The target is a YfiR family protein from an unclassified Colwellia.

Target sequence, possibly a single domain: MHWAFLISLFSLLVCNTVNAENSLSKENKLKASYLYNFTKFIKWPNLGDDEPSPSIRICVDNSSDFFKFLEQLVAGRRVGELQQKLEILPAETASGCELLFVSEGGKKITRKLDNTVIVADSASINFPGIAVVFYIEKSKLRFEIDLKKINSLNVVVSSELLKLASIK

Starting minibinder: SIITEAKEFLAYVIEAYMSGEDFDEEELDELIEELGKEDSKTAKELLKLLKAVKKAAEKKEGKTKGKALTLKTFFDIANALLYLDDD

Co-folded model of the target and the binder:
Amino acid sequence: MHWAFLISLFSLLVCNTVNAENSLSKENKLKASYLYNFTKFIKWPNLGDDEPSPSIRICVDNSSDFFKFLEQLVAGRRVGELQQKLEILPAETASGCELLFVSEGGKKITRKLDNTVIVADSASINFPGIAVVFYIEKSKLRFEIDLKKINSLNVVVSSELLKLASIK
Amino acid sequence: SIITEAKEFLAYVIEAYMSGEDFDEEELDELIEELGKEDSKTAKELLKLLKAVKKAAEKKEGKTKGKALTLKTFFDIANALLYLDDD
Repeated sequence: MHWAFLISLFSLLVCNTVNAENSLSKENKLKASYLYNFTKFIKWPNLGDDEPSPSIRICVDNSSDFFKFLEQLVAGRRVGELQQKLEILPAETASGCELLFVSEGGKKITRKLDNTVIVADSASINFPGIAVVFYIEKSKLRFEIDLKKINSLNVVVSSELLKLASIK
Repeated sequence: SIITEAKEFLAYVIEAYMSGEDFDEEELDELIEELGKEDSKTAKELLKLLKAVKKAAEKKEGKTKGKALTLKTFFDIANALLYLDDD
């Protein structure tokens, strides 16, 4: 019963365990989980023009703790009908990104981004081309989608994801 | 406490969702029963989530229960684990 539940290592993945040597806040762990789920509900139709089943690239300009946690979170997972693998890449050196997460503590990215859905850590982030913004409302992590920005990209966002967003 | 146990189970459900794995329906049923005896706002919110998990699991017979959860249920659980009080 509850004793069997308490000995499960998997029940601690959201509870900020020390096993991963990761000091990331619960809020940031949840944002990483949202980024993973965004890859399940957004499609990049031009991805893989030159290879079968290309990886979906999540680029992070955040601390190494966020990078490490997101790598562990997505390790061995596949998304979509093509069962695409996920790659976590440093934003400053990645050749391309399907998702880019930008935070206040991240390094500036000066290169041109092609067909990237840019997700901002908060509304205070000043970065060109932000399509999705995390925010807190009534003690819940929420996100806002800039529909004009999304429509300017070659991406398909599922209605299930859109229904859960605040639309700008 | 039963609130803590419910939160730990829901964290396990999140992992099962992300992994496409099963979770223990007997533990789910026990938590629903025990949490239903509590009268706190937190207990009522967690009970709603546990019932949503159970409803999703029933609709997807023959599939892994983690894959049966909706995105809405995932986000609802995730927010509860971050922002609901322990009492």

Nothing was measured in the lab: all structures and effects on binding are model predictions.

## Variant 1

With I14A and S19R, the design ranked about the same as the start, and neither mutation was kept. In the binder's first helix, Ala14 packed against target Phe10, whereas isoleucine had made no steady contact. Arg19 replaced a hydrogen bond to target Arg77 with a nearby like charge, so a gain and a loss may have cancelled.

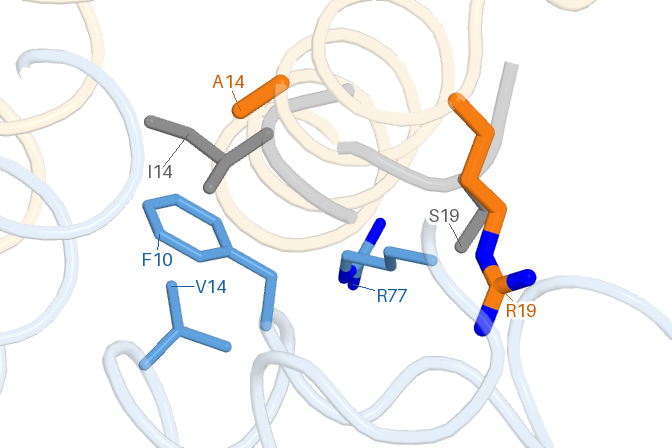
S19R and I14A near target Phe10, Val14 and Arg77, with old side chains gray, new ones orange and target residues blue. Only one of the repeated predictions is pictured each time, with dashes for its possible hydrogen bonds; the discussion ignores those that don't recur across predictions.

## Variant 2

E15V and L71Y made a far poorer predicted binder and were dropped. The model could not place it confidently. Binder Glu15 had formed a salt bridge with target Arg77, which valine cannot do. Leu71, in the fourth helix, had nestled among target Asn37, Phe41, Glu160, Leu161 and Leu164, where tyrosine may be too bulky.

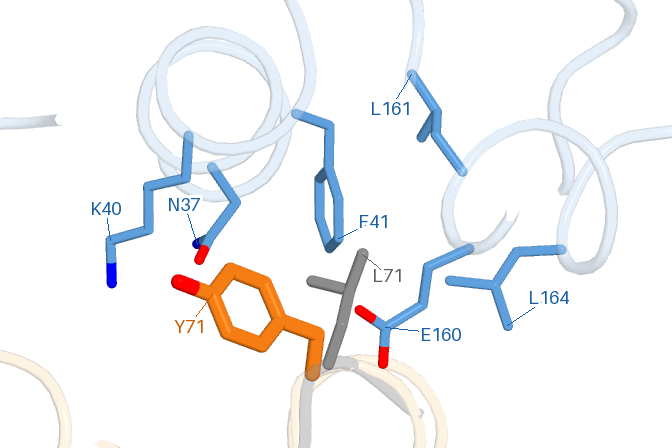
L71Y with target Asn37, Phe41, Glu160, Leu161 and Leu164.

## Variant 3

F75M and Y83L left the ranking essentially unchanged, so the starting design stayed. In the binder's fourth helix, methionine preserved the packing of Phe75 against target Tyr34, Phe143 and Leu164. Leu83 still reached target Lys140 but lost the tyrosine's contact with Ser139.

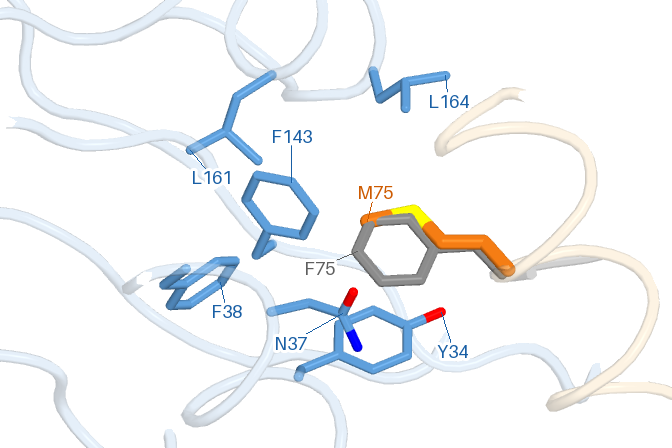
F75M with target Tyr34, Phe143 and Leu164.

## Variant 4

F75M with Y83F ranked better and became the best design so far. Binder Met75 packed as in variant 3, while Phe83 held target Ser139 and Lys140 and added Ile136. Only position 83 separated the two variants, so phenylalanine outperformed leucine here, perhaps because a flat ring covers more of this patch.

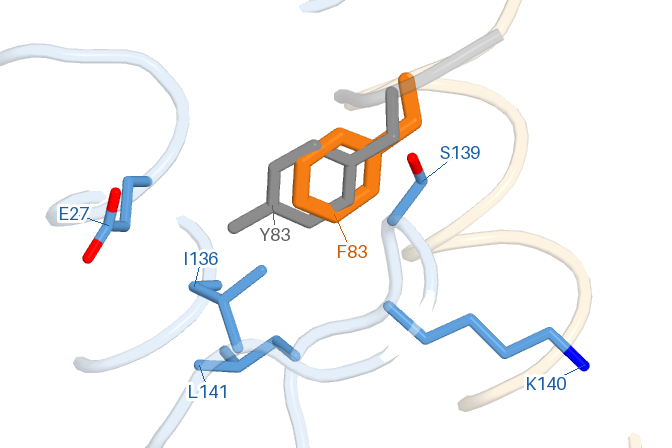
Y83F with target Ile136, Ser139 and Lys140.

## Variant 5

Predicted binding was weaker with E8D and L82Q, which were discarded. In the binder's first helix, the shorter Asp8 lost the glutamate's packing on target Trp3 and Val14. In the fourth, Gln82 kept target Lys26 and Leu30 but lost Glu27, and its polar amide probably suited Leu30 less well than leucine had.

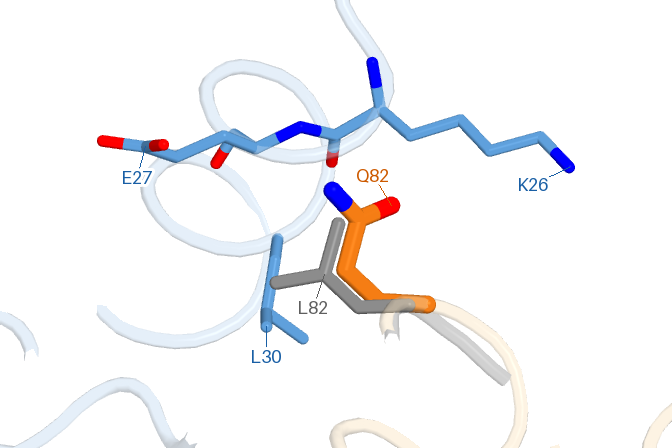
L82Q with target Lys26, Glu27 and Leu30.

## Variant 6

L71K and N79I ranked far worse and were not kept. No reliable binding mode emerged. Lysine would bring a charge into the largely hydrophobic site of binder Leu71. Isoleucine could not reproduce the hydrogen bonds from binder Asn79 to target Tyr34 and the Leu141 backbone. Either change could have been responsible.

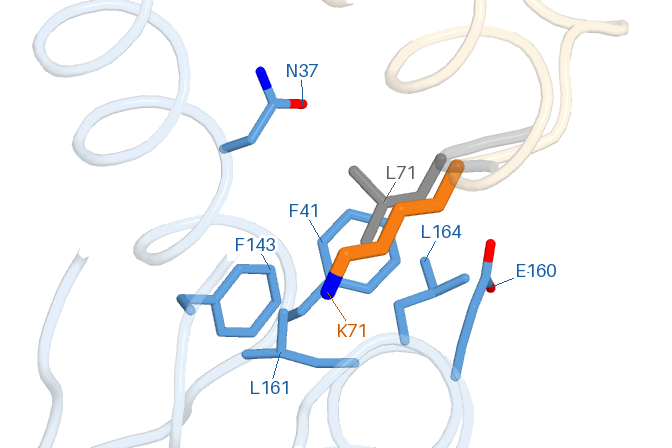
L71K, laid onto the earlier design's pose, with target Asn37, Phe41, Leu161 and Leu164.

## Variant 7

F9Y and E15M gave a poorer predicted binder, leaving variant 4 in place. Binder Tyr9 packed on target Trp3, which phenylalanine had only grazed. Met15 lay against target Phe10 but gave up the Arg77 salt bridge. The new packing may not have repaid that loss, and binder Lys7, Ala11 and Ala78 also lost contacts.

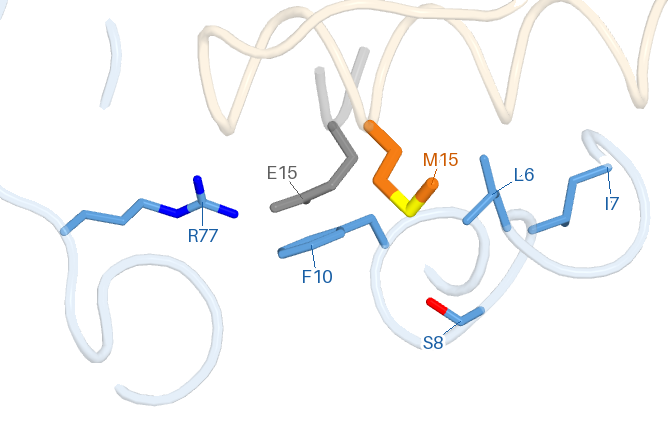
E15M with target Ser8, Phe10 and Arg77.

## Variant 8

T4M and L82V ranked far better, making this the best design so far. Near the binder's N-terminus, Met4 reached target Val14, where threonine had no lasting contact. Val82 kept target Lys26 and Leu30 and traded Glu27 for Leu13, and binder Leu81 also gained Val14. Added hydrophobic packing on the target's N-terminal segment plausibly outweighed a few losses elsewhere, though the two mutations' shares are unknown.

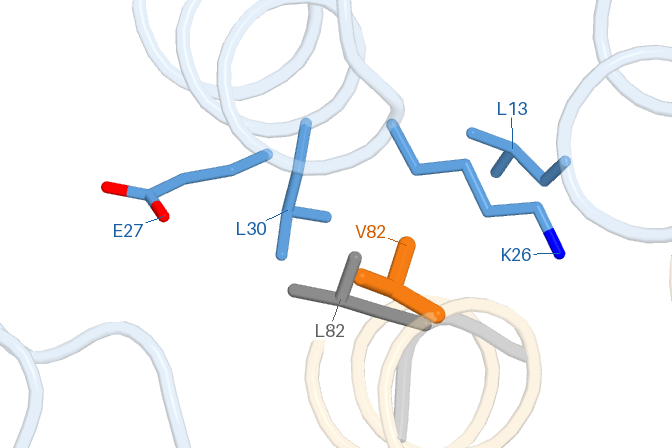
L82V with target Leu13, Lys26, Glu27 and Leu30.

## Variant 9

E8Q and Y17F weakened predicted binding and were set aside. Binder Gln8 packed on target Trp3 as glutamate had. Further along the first helix, Phe17 lacked the hydroxyl that had hydrogen-bonded to target Asn37, and only brushed Asn37 and Lys40. That loss is a plausible cause, despite a new salt bridge from binder Asp76 to target Lys140.

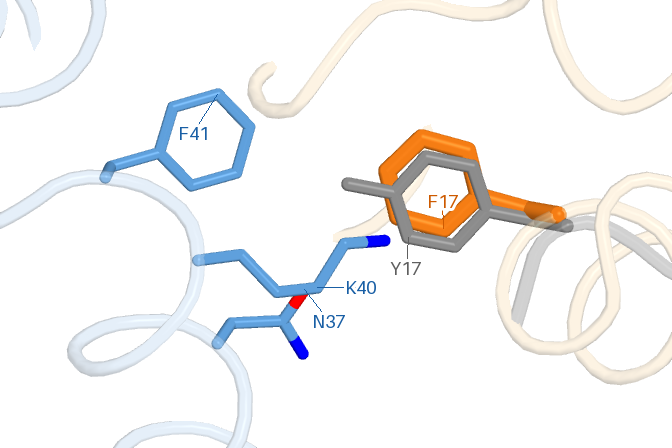
Y17F with target Asn37, Lys40 and Phe41.

## Variant 10

A better predicted binder came from I14A and T70S, and both were carried forward. Binder Ala14 packed on target Phe10, as isoleucine did in variant 8. Ser70, in the loop before the fourth helix, stayed in marginal contact with target Glu160. The backbone of binder Met18 regained a hydrogen bond to target Arg77. Smaller side chains may have let the binder settle, but the contacts explain little, and I14A had brought no net gain alongside S19R.

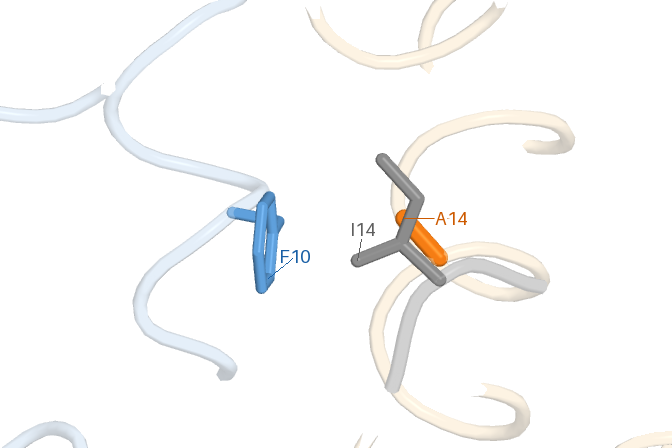
I14A with target Phe10.

## Variant 11

M75F and V82I ranked worse than the best design so far and were dropped. Binder Phe75 added target Asn37 and Leu164 to the methionine's Tyr34 and Phe143, while Ile82 touched the same residues as valine. The contacts do not explain the decline, although both replacements were bulkier.

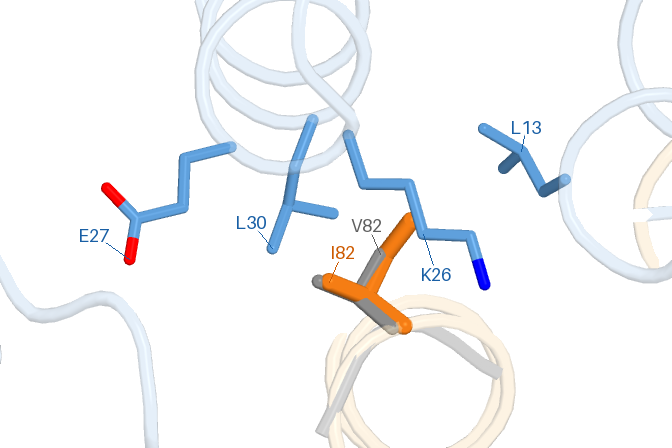
V82I with target Leu13, Lys26 and Leu30.

## Variant 12

Predicted binding was far weaker with E15P and L81Y, so neither was retained. The binder's position on the target became uncertain. Proline removed the side chain that had packed on target Ser8 and paired with Arg77, and could also distort the binder's first helix. Tyrosine may have been too large where binder Leu81 had met target Leu13.

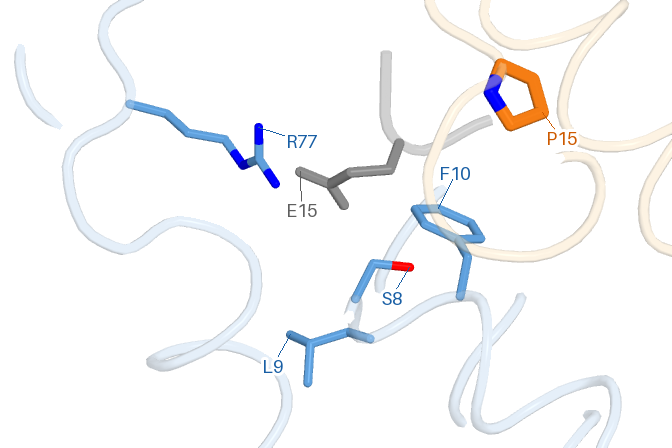
E15P, laid onto the earlier design's pose, with target Ser8, Phe10 and Arg77.

## Variant 13

A14V and M75Y produced a poorer predicted binder and were discarded. Binder Val14 still rested on target Phe10. Tyr75 kept target Tyr34, added Leu164 and hydrogen-bonded to Arg142, but lost Phe143. Binder Phe74 and Leu81 also lost target Ser33 and Leu13, respectively, suggesting that the ring shifted the fourth helix.

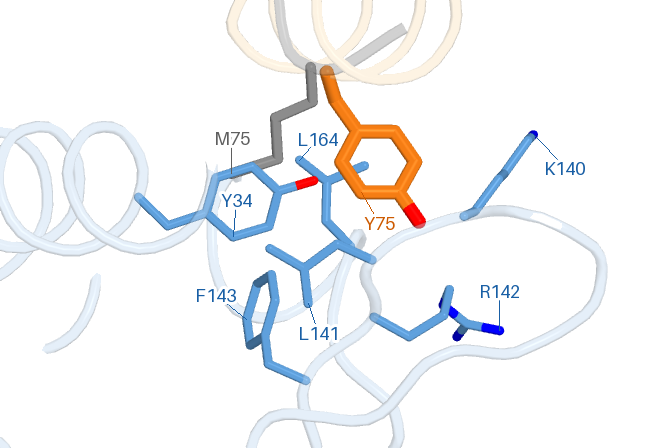
M75Y with target Tyr34, Arg142, Phe143 and Leu164.

## Variant 14

E8K and Y12E made no real difference to the ranking, and variant 10 stayed. Binder Glu8 had only skimmed target Trp3 and Val14, and lysine skimmed Val14 alone. Glu12 lost the tyrosine's packing on target Trp3 and Leu6, so this edge of the interface seemed to contribute little.

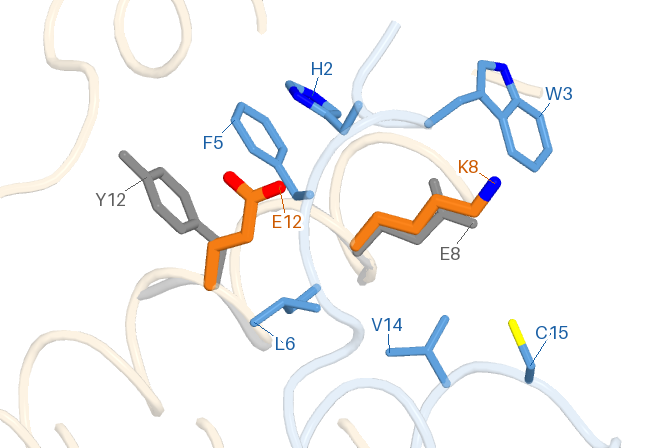
Y12E and E8K with target Trp3, Leu6 and Val14.

## Variant 15

The design with L31A and F83Y ranked about level and was not adopted. In the binder's second helix, position 31 went from no steady contact to grazing target Trp3. Tyr83 kept target Ser139 and Lys140 and added Leu30, suggesting that either ring could serve here.

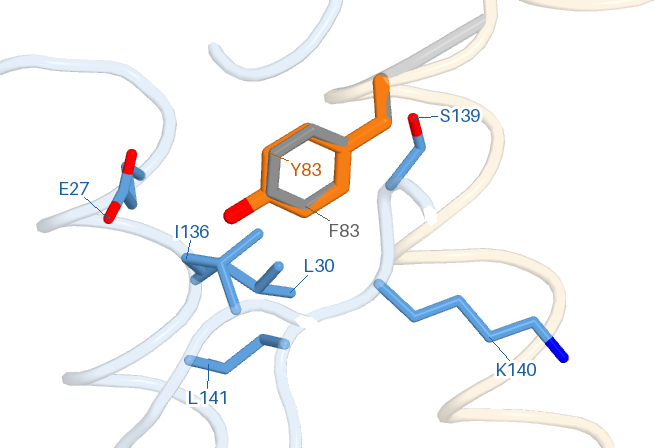
F83Y with target Leu30, Ser139 and Lys140.

## Variant 16

E8I and F83L ranked far worse and were dropped. Binder Leu83 added target Leu30 and Leu141 to the phenylalanine's contacts. Ile8 only brushed target Phe10, while binder Met4 and Lys7 lost target Val14 and binder Tyr12 lost Trp3. Disturbed packing along the first helix may have mattered, though leucine at 83 had also trailed phenylalanine in variants 3 and 4.

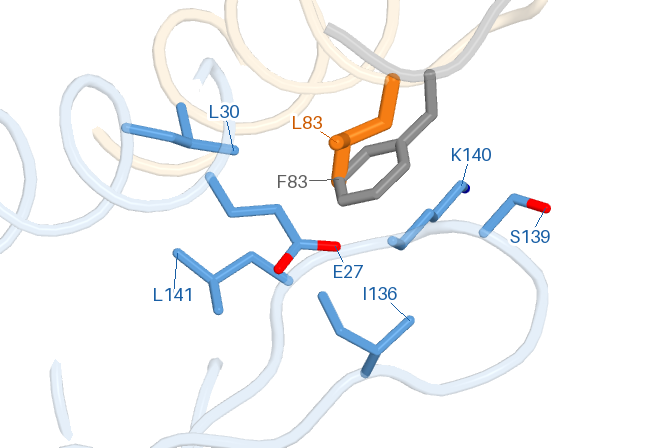
F83L with target Leu30, Ser139, Lys140 and Leu141.

## Variant 17

Predicted binding held steady with E8K and A78G, which were not kept. Binder Lys8 again only grazed target Val14. In the fourth helix, Ala78 had lightly touched target Leu13 and Leu30, and glycine retained only Leu30. Both positions apparently had little contact to lose.

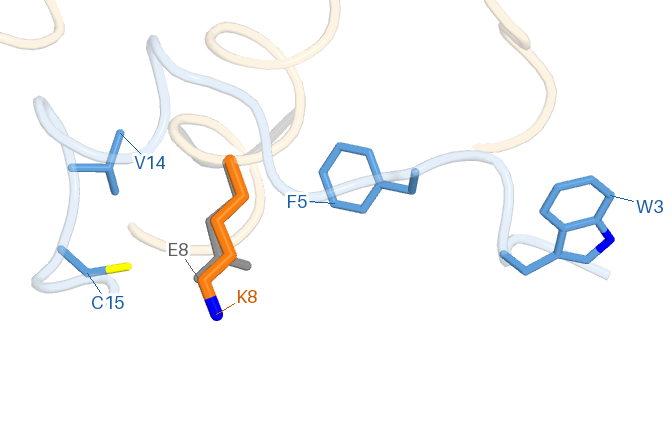
E8K with target Trp3, Val14 and Cys15.

## Final design

Variant 10 was the best overall, carrying T4M, I14A, T70S, F75M, L82V and Y83F. It ranked far better than the start, with a confidently predicted interface.

Final sequence: SIIMEAKEFLAYVAEAYMSGEDFDEEELDELIEELGKEDSKTAKELLKLLKAVKKAAEKKEGKTKGKALSLKTFMDIANALVFLDDD

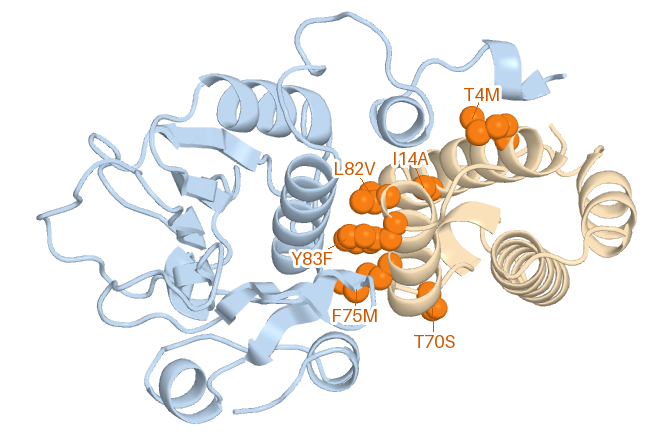
The final complex, with the target pale blue, the binder pale orange and side chains that differ from the start as orange spheres.

## What the predictions favor

Mutations came in pairs, so most single-position preferences are inferences. In the binder's fourth helix, the predictions favor Leu71 against target Phe41, Leu161 and Leu164, flexible Met75 against Tyr34 and Phe143, and Asn79 hydrogen-bonding to Tyr34 and the Leu141 backbone. They also favor compact, hydrophobic Val82 between target Leu13 and Leu30, and an aromatic ring at binder position 83 beside target Ser139 and Lys140.

In the first helix, they favor Met4 on target Val14 and a small residue at 14 on Phe10, with Glu15 paired to target Arg77 and Tyr17 hydrogen-bonded to Asn37. Binder Met18 and Phe74, never varied, supplied further packing around target Phe10.

Every variant that replaced binder Glu15, Tyr17, Leu71 or Asn79 ranked worse, so these are best preserved. The predictions also argue against extra bulk at binder positions 71, 81 and 82, a charge at 71 and proline in the first helix, even where a larger side chain promises more contact.